User: The target is an archaeal SAM-dependent methyltransferase.

Target sequence: MISITYNVNCYRELLNNTIKENDTVIEIGPHTGKYMKNYIKRTCLTVAVDKAVQSENSIKNLKTKNNFKNLKFIRGDARSFETVKKVLDEVKKCDVLCVDMGGGRYPDTVFKVWAVWSGIFKPRDSIIRNRGLGEFIQRARVKDISITRKFDDSGWMETYGRSIPYKLKKQMDEFEFWVDVE

Starting minibinder: SDLDGMTNKQLRREALRAAKEARKKVKKSPDKEDADRAFAIIRHIKQQAKEAREPKQFIEMINFLRKLIIKFS

Predicted structure:
């Protein structure tokens, strides 16, 4: 399931209701991470990712104070392969992917981070905190019922370019060296 | 390492070449879930190789792609 919210209390409630016993959780952009203590104990592993030194200091303190052996912090930019590789060293797949970066801003960046990470880690559930994405979805209408291909809730954006309509695929086969979609 | 002393242009070219080779190997895998994850990683690396500016970034990408080539050989 893919869930989009912006209100902080809604986000915290959704995290608590979505995360199940023994889940592996990746949280991108937790900042201070204070609310994470509400769910960490029931997880098999929680991986927090943030580029800010303030987040690193806060979450390492949270880990020490509460003896959360199953909490790991990775300092890095979620857009960078270096950060993805560091998380891959800890987990191959997660149950819940949480994207809470940019403070509700930069919906294009947040969507791209979700698309990449969901394709790599294949979560059961994704929770995205971003106002701009929420408003886009509320305003958008799908006017074309011929869109019939269904993807899983995770990673569908990363596989979209490889799974193309028959007519477009035939056109690409004619110009294979010119069009590199992977 | 064979990558030591390469320019950013040479390193980017090698990262893109290795990505193409890795994709060919992954394409032949019977394990569709493992292949789909590998494709997602390769696609992300290809995009990152276009924007990377430090030799360290390219070397990490190339080394990971070479591991994928071996894994899917």
């Amino acid at each position: 399931m893919i869930s989009i919210t912006y209100n902080v209390n809604c986000y915290r409630e959704l995290l608590n209701n979505t995360i199940k016993e023994n889940d592996t959780v990746i949280e991108i952009g937790p900042h201070t991470g204070k609310y994470m203590k509400n769910y960490i104990k029931r997880t098999c592993l929680t991986v927090a990712v943030d580029k800010a030194v303030q987040s690193e200091n806060s979450i390492k303190n949270l880990k020490t104070k509460n003896n959360f052996k199953n909490l790991k912090f990775i300092r890095g930019d979620a857009r960078s392969f270096e950060t993805v590789k560091k998380v891959l060293d800890e987990v191959k797949k997660c149950d819940v992917l949480c994207v809470d970066m940019g403070g509700g801003r930069y919906p294009d960046t947040v969507f791209k981070v979700w698309a990449v990470w969901s394709g790599i880690f294949k979560p059961r559930d994704s929770i995205i905190r971003n106002r701009g994405l929420g408003e886009f979805i509320q305003r958008a209408r799908v006017k074309d019922i011929s869109i019939t291909r269904k993807f899983d809730d995770s990673g569908w954006m990363e596989t979209y370019g490889r799974s193309i309509p028959y007519k477009l695929k035939k056109q690409m086969d004619e110009f294979e060296f010119w069009v590199d979609v992977e | 390492s064979d990558l030591d002393g390469m320019t950013n242009k040479q390193l980017r070219r090698e990262a893109l070449r290795a990505a193409k080779e890795a994709r060919k190997k992954v394409k032949k895998s019977p394990d569709k879930e493992d292949a789909d994850r590998a494709f997602a990683i390769i696609r992300h690396i290809k995009q990152q190789a276009k924007e990377a500016r430090e030799p360290k970034q390219f070397i990490e990408m190339i080394n990971f792609l070479r591991k994928l080539i071996i894994k899917f050989s």

Model: All structures and binding effects discussed here are predicted rather than measured.

User: The first trial makes the binder swaps R43G, H44Y and Q48E. What happens?

Model: R43 grazes target E158 and E182. H44 rests against target F81, V84 and V116 and hydrogen-bonds to the F81 backbone, while Q48 bonds to the backbone of target R79 and F81. The variant scores below the starting design, which remains the baseline. It cannot be placed reliably on the target, so contacts cannot explain the drop.

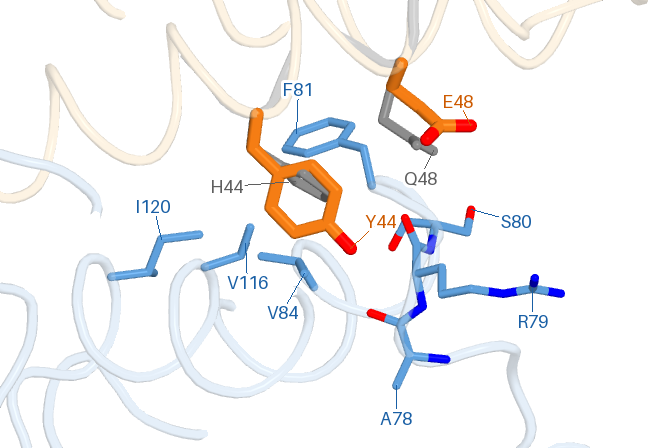
H44Y and Q48E overlaid on the earlier pose near target R79, F81 and V116, with old side chains gray, new ones orange and target residues blue. These views use one predicted model apiece and draw its polar contacts as dashes; the text counts only contacts that most of the models share.

User: What about H44F alone?

Model: This gives up the histidine's backbone hydrogen bond among target F81, V84 and V116. Computed binding goes up, and H44F enters the baseline. F44 keeps those neighbors and adds target S80, while binder A40, R43 and M61 gain contacts with target Y160, G161 and F81, respectively. This hydrophobic patch probably suits a nonpolar ring better than a polar one.

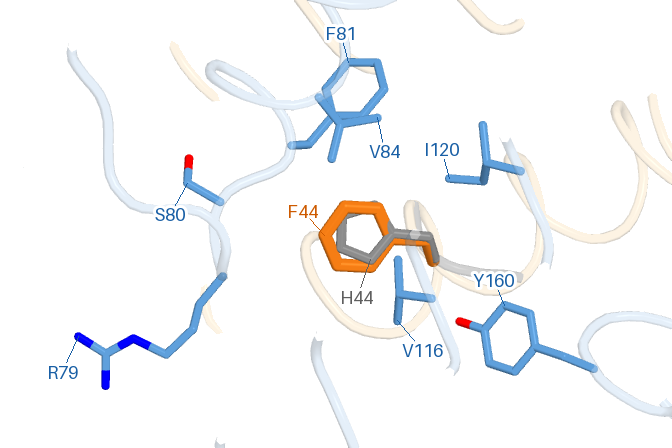
H44F beside target S80, F81, V84 and V116.

User: How do I45S, E60D and F64I fare?

Model: I45 touches target F81, E60 touches target K85, and F64 spans both plus L88. The variant scores far below the baseline and has no dependable pose. Shrinking two hydrophobic side chains may uncover target F81, though no swap is isolated.

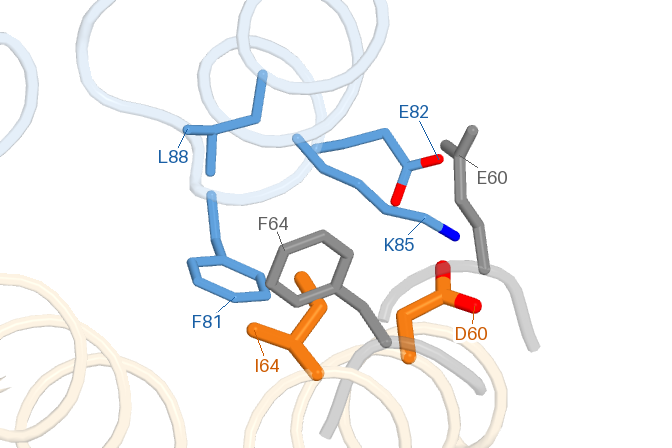
E60D and F64I with target F81, E82, K85 and L88.

User: And E33D, F39M and R43K?

Model: E33 brushes target K93 and K122, F39 meets target G161, and R43 lies against target Y160 and G161. This combination underperforms in silico. The binder shifts: D33 and M39 make no lasting contact, and K43 only skims target E158 and R162. Binder D36 also loses a salt bridge to target R162, and Q48 its packing against target F81. The swaps may together loosen the helix's seating.

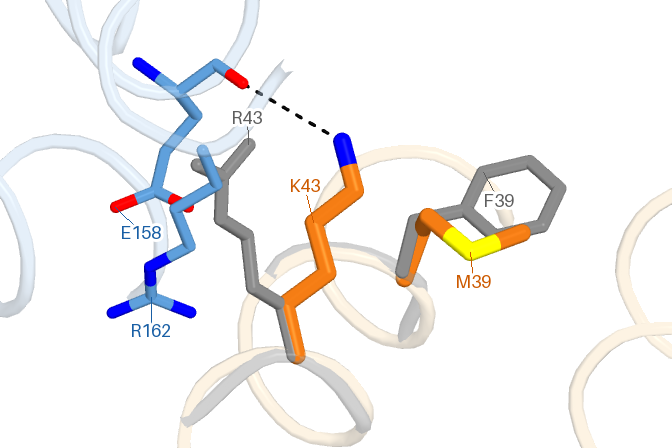
R43K and F39M near target E158 and R162, with the old binder overlaid on the new pose.

User: What do E51I, R53K and I70K do?

Model: E51 lightly touches target K112, and the other two have no regular target partner. The variant outperforms the baseline in silico, so all three carry forward. None of the new side chains engages the target steadily. However, binder R37 gains contact with target K122, and R43 trades target Y160 and G161 for packing and a backbone hydrogen bond at E158. The benefit may be indirect, and its source is unclear.

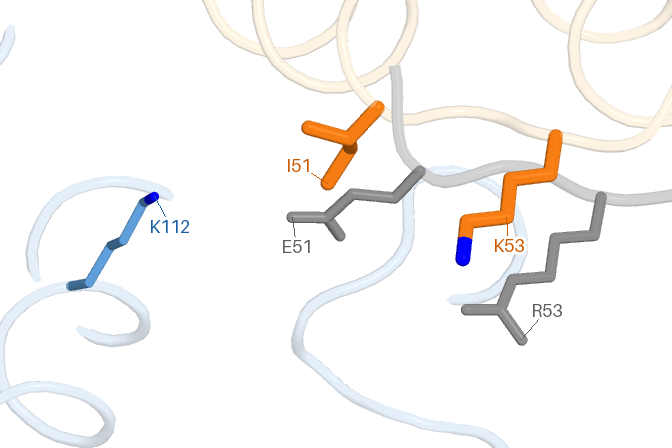
E51I and R53K with target K112.

User: What happens with R43P and K46R?

Model: R43 now holds target E158 through a salt bridge as well as that hydrogen bond, while K46 has no steady partner. Computed binding goes down, and the baseline stays. Neither new residue holds a contact, and binder I41 and F44 lose touch with target L88 and I120, respectively. Proline removes the charge pair and may distort the second helix, although it is not tested alone.

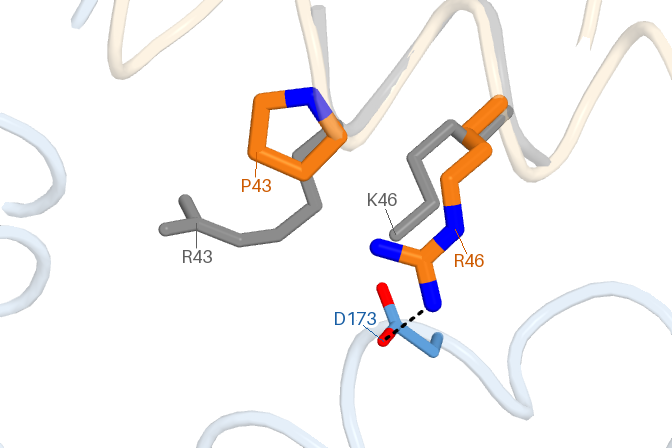
R43P and K46R with target D173, the old binder overlaid on the new pose.

User: How about A15V and E60L?

Model: A15, in the first helix, is off the interface. E60, in the third, touches target K85 and the similarly charged E82. The pair is predicted to be advantageous and joins the baseline. L60 lies against target F81, E82 and K85, while V15 stays off the interface. Leucine plausibly relieves repulsion and extends the hydrophobic contact, but V15 could also contribute.

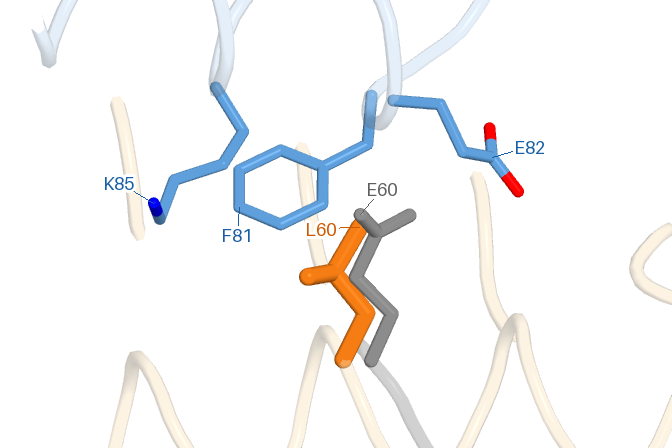
E60L beside target F81, E82 and K85.

User: What about L16F and I59V?

Model: Neither original residue contacts the target consistently. Computed binding is essentially unchanged, and the baseline is kept. The replacements also lack target partners, which probably explains why.

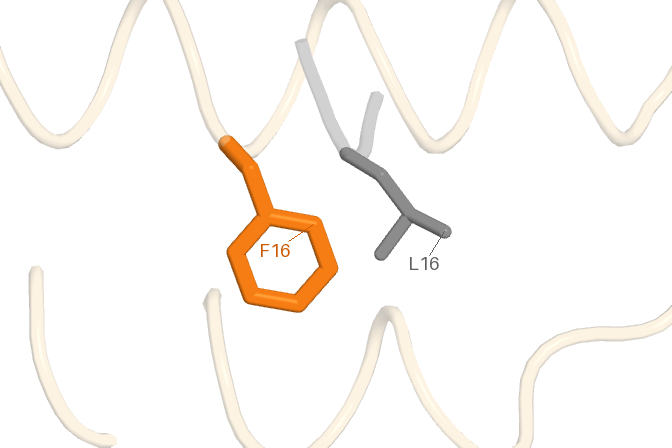
L16F, with no target residue near enough to draw.

User: What does Q48Y do?

Model: Q48 sits against target S80 and F81 and hydrogen-bonds to the backbone of R79 and F81. Tyrosine scores below the baseline. It keeps the packing and bonds to target E82, but loses both backbone bonds, which the new bond apparently cannot replace.

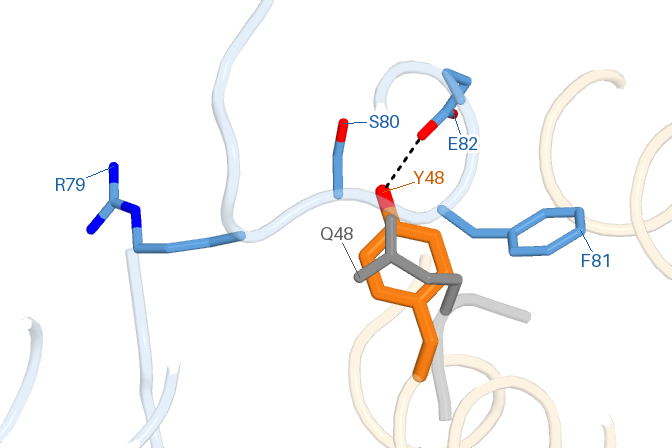
Q48Y with target R79, S80, F81 and E82.

User: And Q48D?

Model: The same backbone-bonding glutamine becomes a shorter, charged residue. Computed binding goes down sharply. D48 keeps the packing and the bond to target F81 but loses the one to R79, and binder F44 slips off target I120. Glutamine's reach, and an amide that both donates and accepts hydrogen bonds, likely matter here.

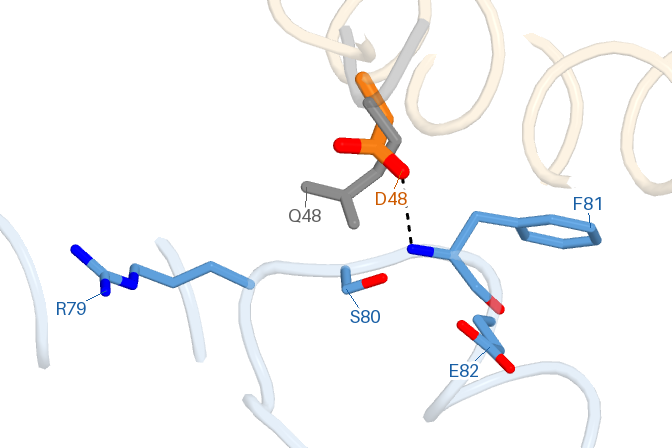
Q48D with target R79, S80, F81 and E82.

User: How do K32E, Q48L and Q57R fare?

Model: K32 has no stable contact, Q48 bonds to the target backbone, and Q57 hydrogen-bonds to target E82. The set is predicted to be severely damaging, with no reliable pose. Leucine's inability to make side-chain hydrogen bonds is a plausible cause, though the other swaps may share the blame.

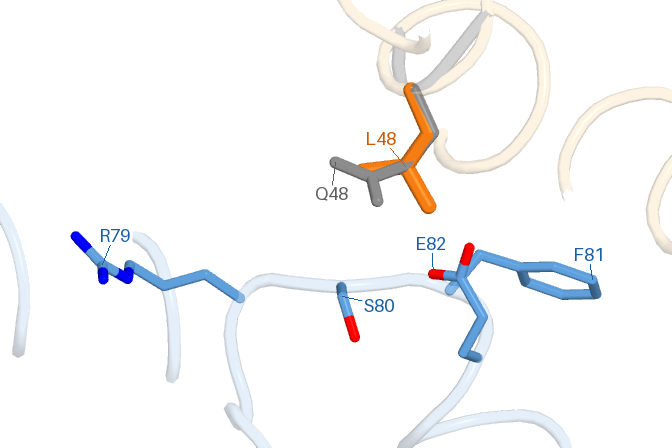
Q48L overlaid on the earlier pose, near target R79, S80, F81 and E82.

User: What if K20R accompanies L16F and I59V?

Model: All three positions lack steady target contacts. The variant scores about level with the baseline and is not adopted. The new residues gain no partners either, suggesting some latitude away from the interface.

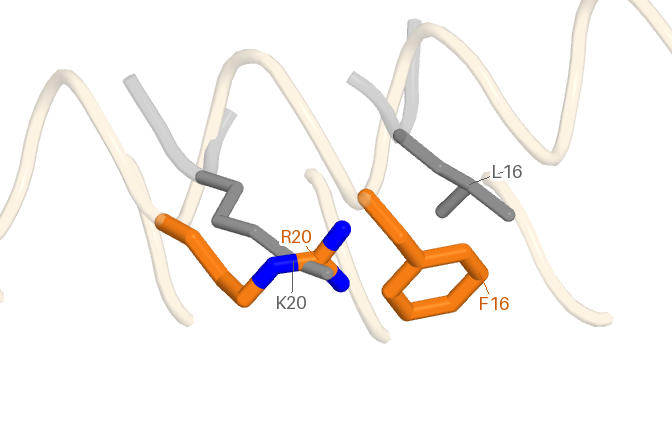
L16F and K20R, with no target residue close enough to show.

User: What about D36H?

Model: D36 only grazes target G119 and K122. The swap is predicted to be tolerated, without displacing the baseline. H36 just brushes target K122, so this position seems to contribute little in the current pose.

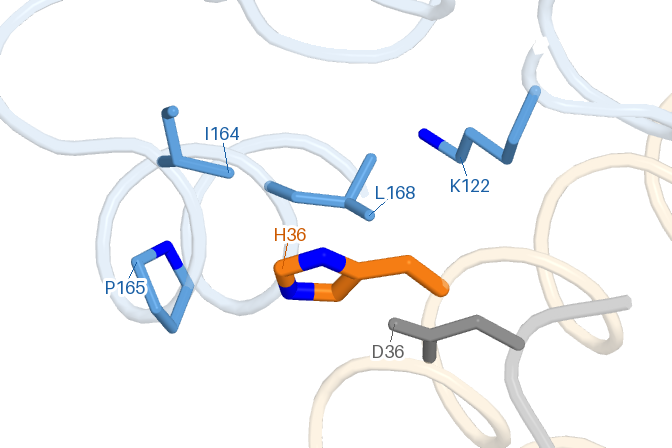
D36H with target K122, I164, P165 and L168.

User: And I41F, F44Y and L60V?

Model: I41 touches target L88 and I120, F44 nestles among target S80, F81, V84, V116 and I120, and L60 covers target F81, E82 and K85. The variant underperforms heavily in silico and yields no trustworthy pose. Crowding at 41, a buried hydroxyl at 44 or shorter reach at 60 could each be responsible.

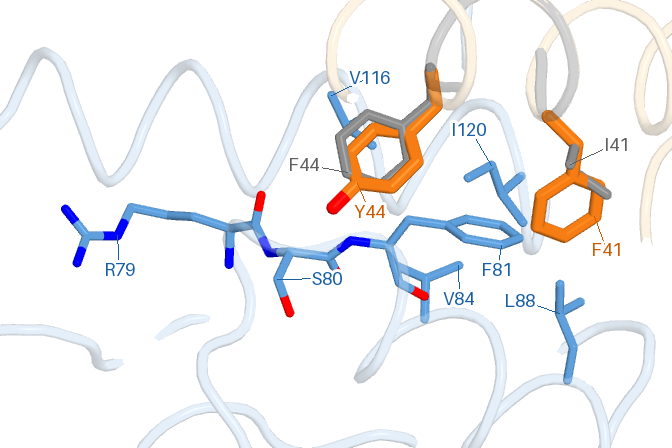
F44Y and I41F overlaid on the earlier pose, near target F81, V84, L88, V116 and I120.

User: What do Q48H and L60M do?

Model: Q48 bonds to the backbone of target R79 and F81, and L60 meets target F81, E82 and K85. The pair scores far below the baseline. M60 keeps leucine's partners, whereas H48 retains packing but neither backbone bond, and binder R37 loses contact with target K92. The missing bonds are the likelier cause, though methionine is not ruled out.

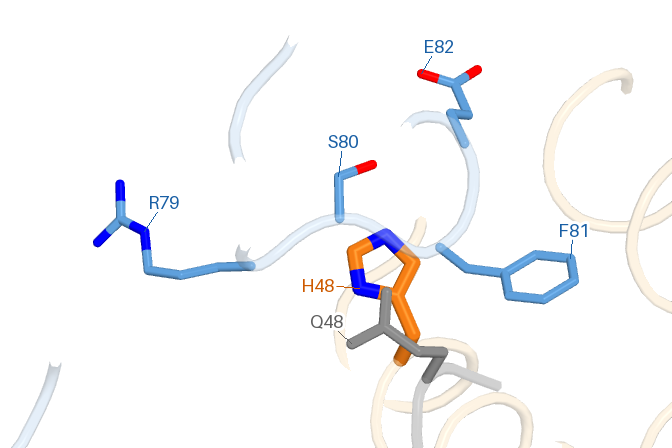
Q48H with target R79, S80, F81 and E82.

User: Which design comes out best overall?

Model: The baseline carrying A15V, H44F, E51I, R53K, E60L and I70K, which scores far above the start and has a confidently predicted interface.

Final sequence: SDLDGMTNKQLRREVLRAAKEARKKVKKSPDKEDADRAFAIIRFIKQQAKIAKEPKQFILMINFLRKLIKKFS

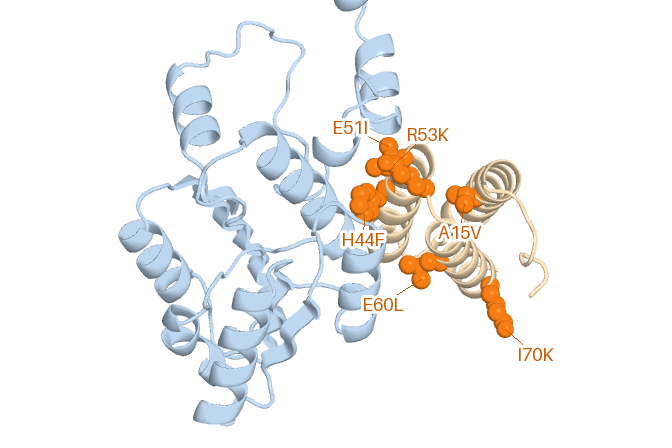
The final complex, with the target pale blue, the binder pale orange and side chains that differ from the start as orange spheres.

User: What does this target want from a binder?

Model: The predictions favor hydrophobic coverage of target F81, V84, L88, V116 and I120 by the binder's second and third helices. Phenylalanine at 44 has the most direct support, surrounded by A40, I41, I45, L60, M61 and F64. Among polar residues, they favor glutamine at 48 for its bonds to the target's R79 and F81 backbone. Binder R43, Q57 and D34 add modelled links to target E158, E82 and K92, respectively.

They argue most clearly against replacing Q48. On weaker evidence from combined swaps, they also disfavor tyrosine at 44, losing arginine at 43, shrinking I45 and F64, and an acidic residue at 60 beside target E82.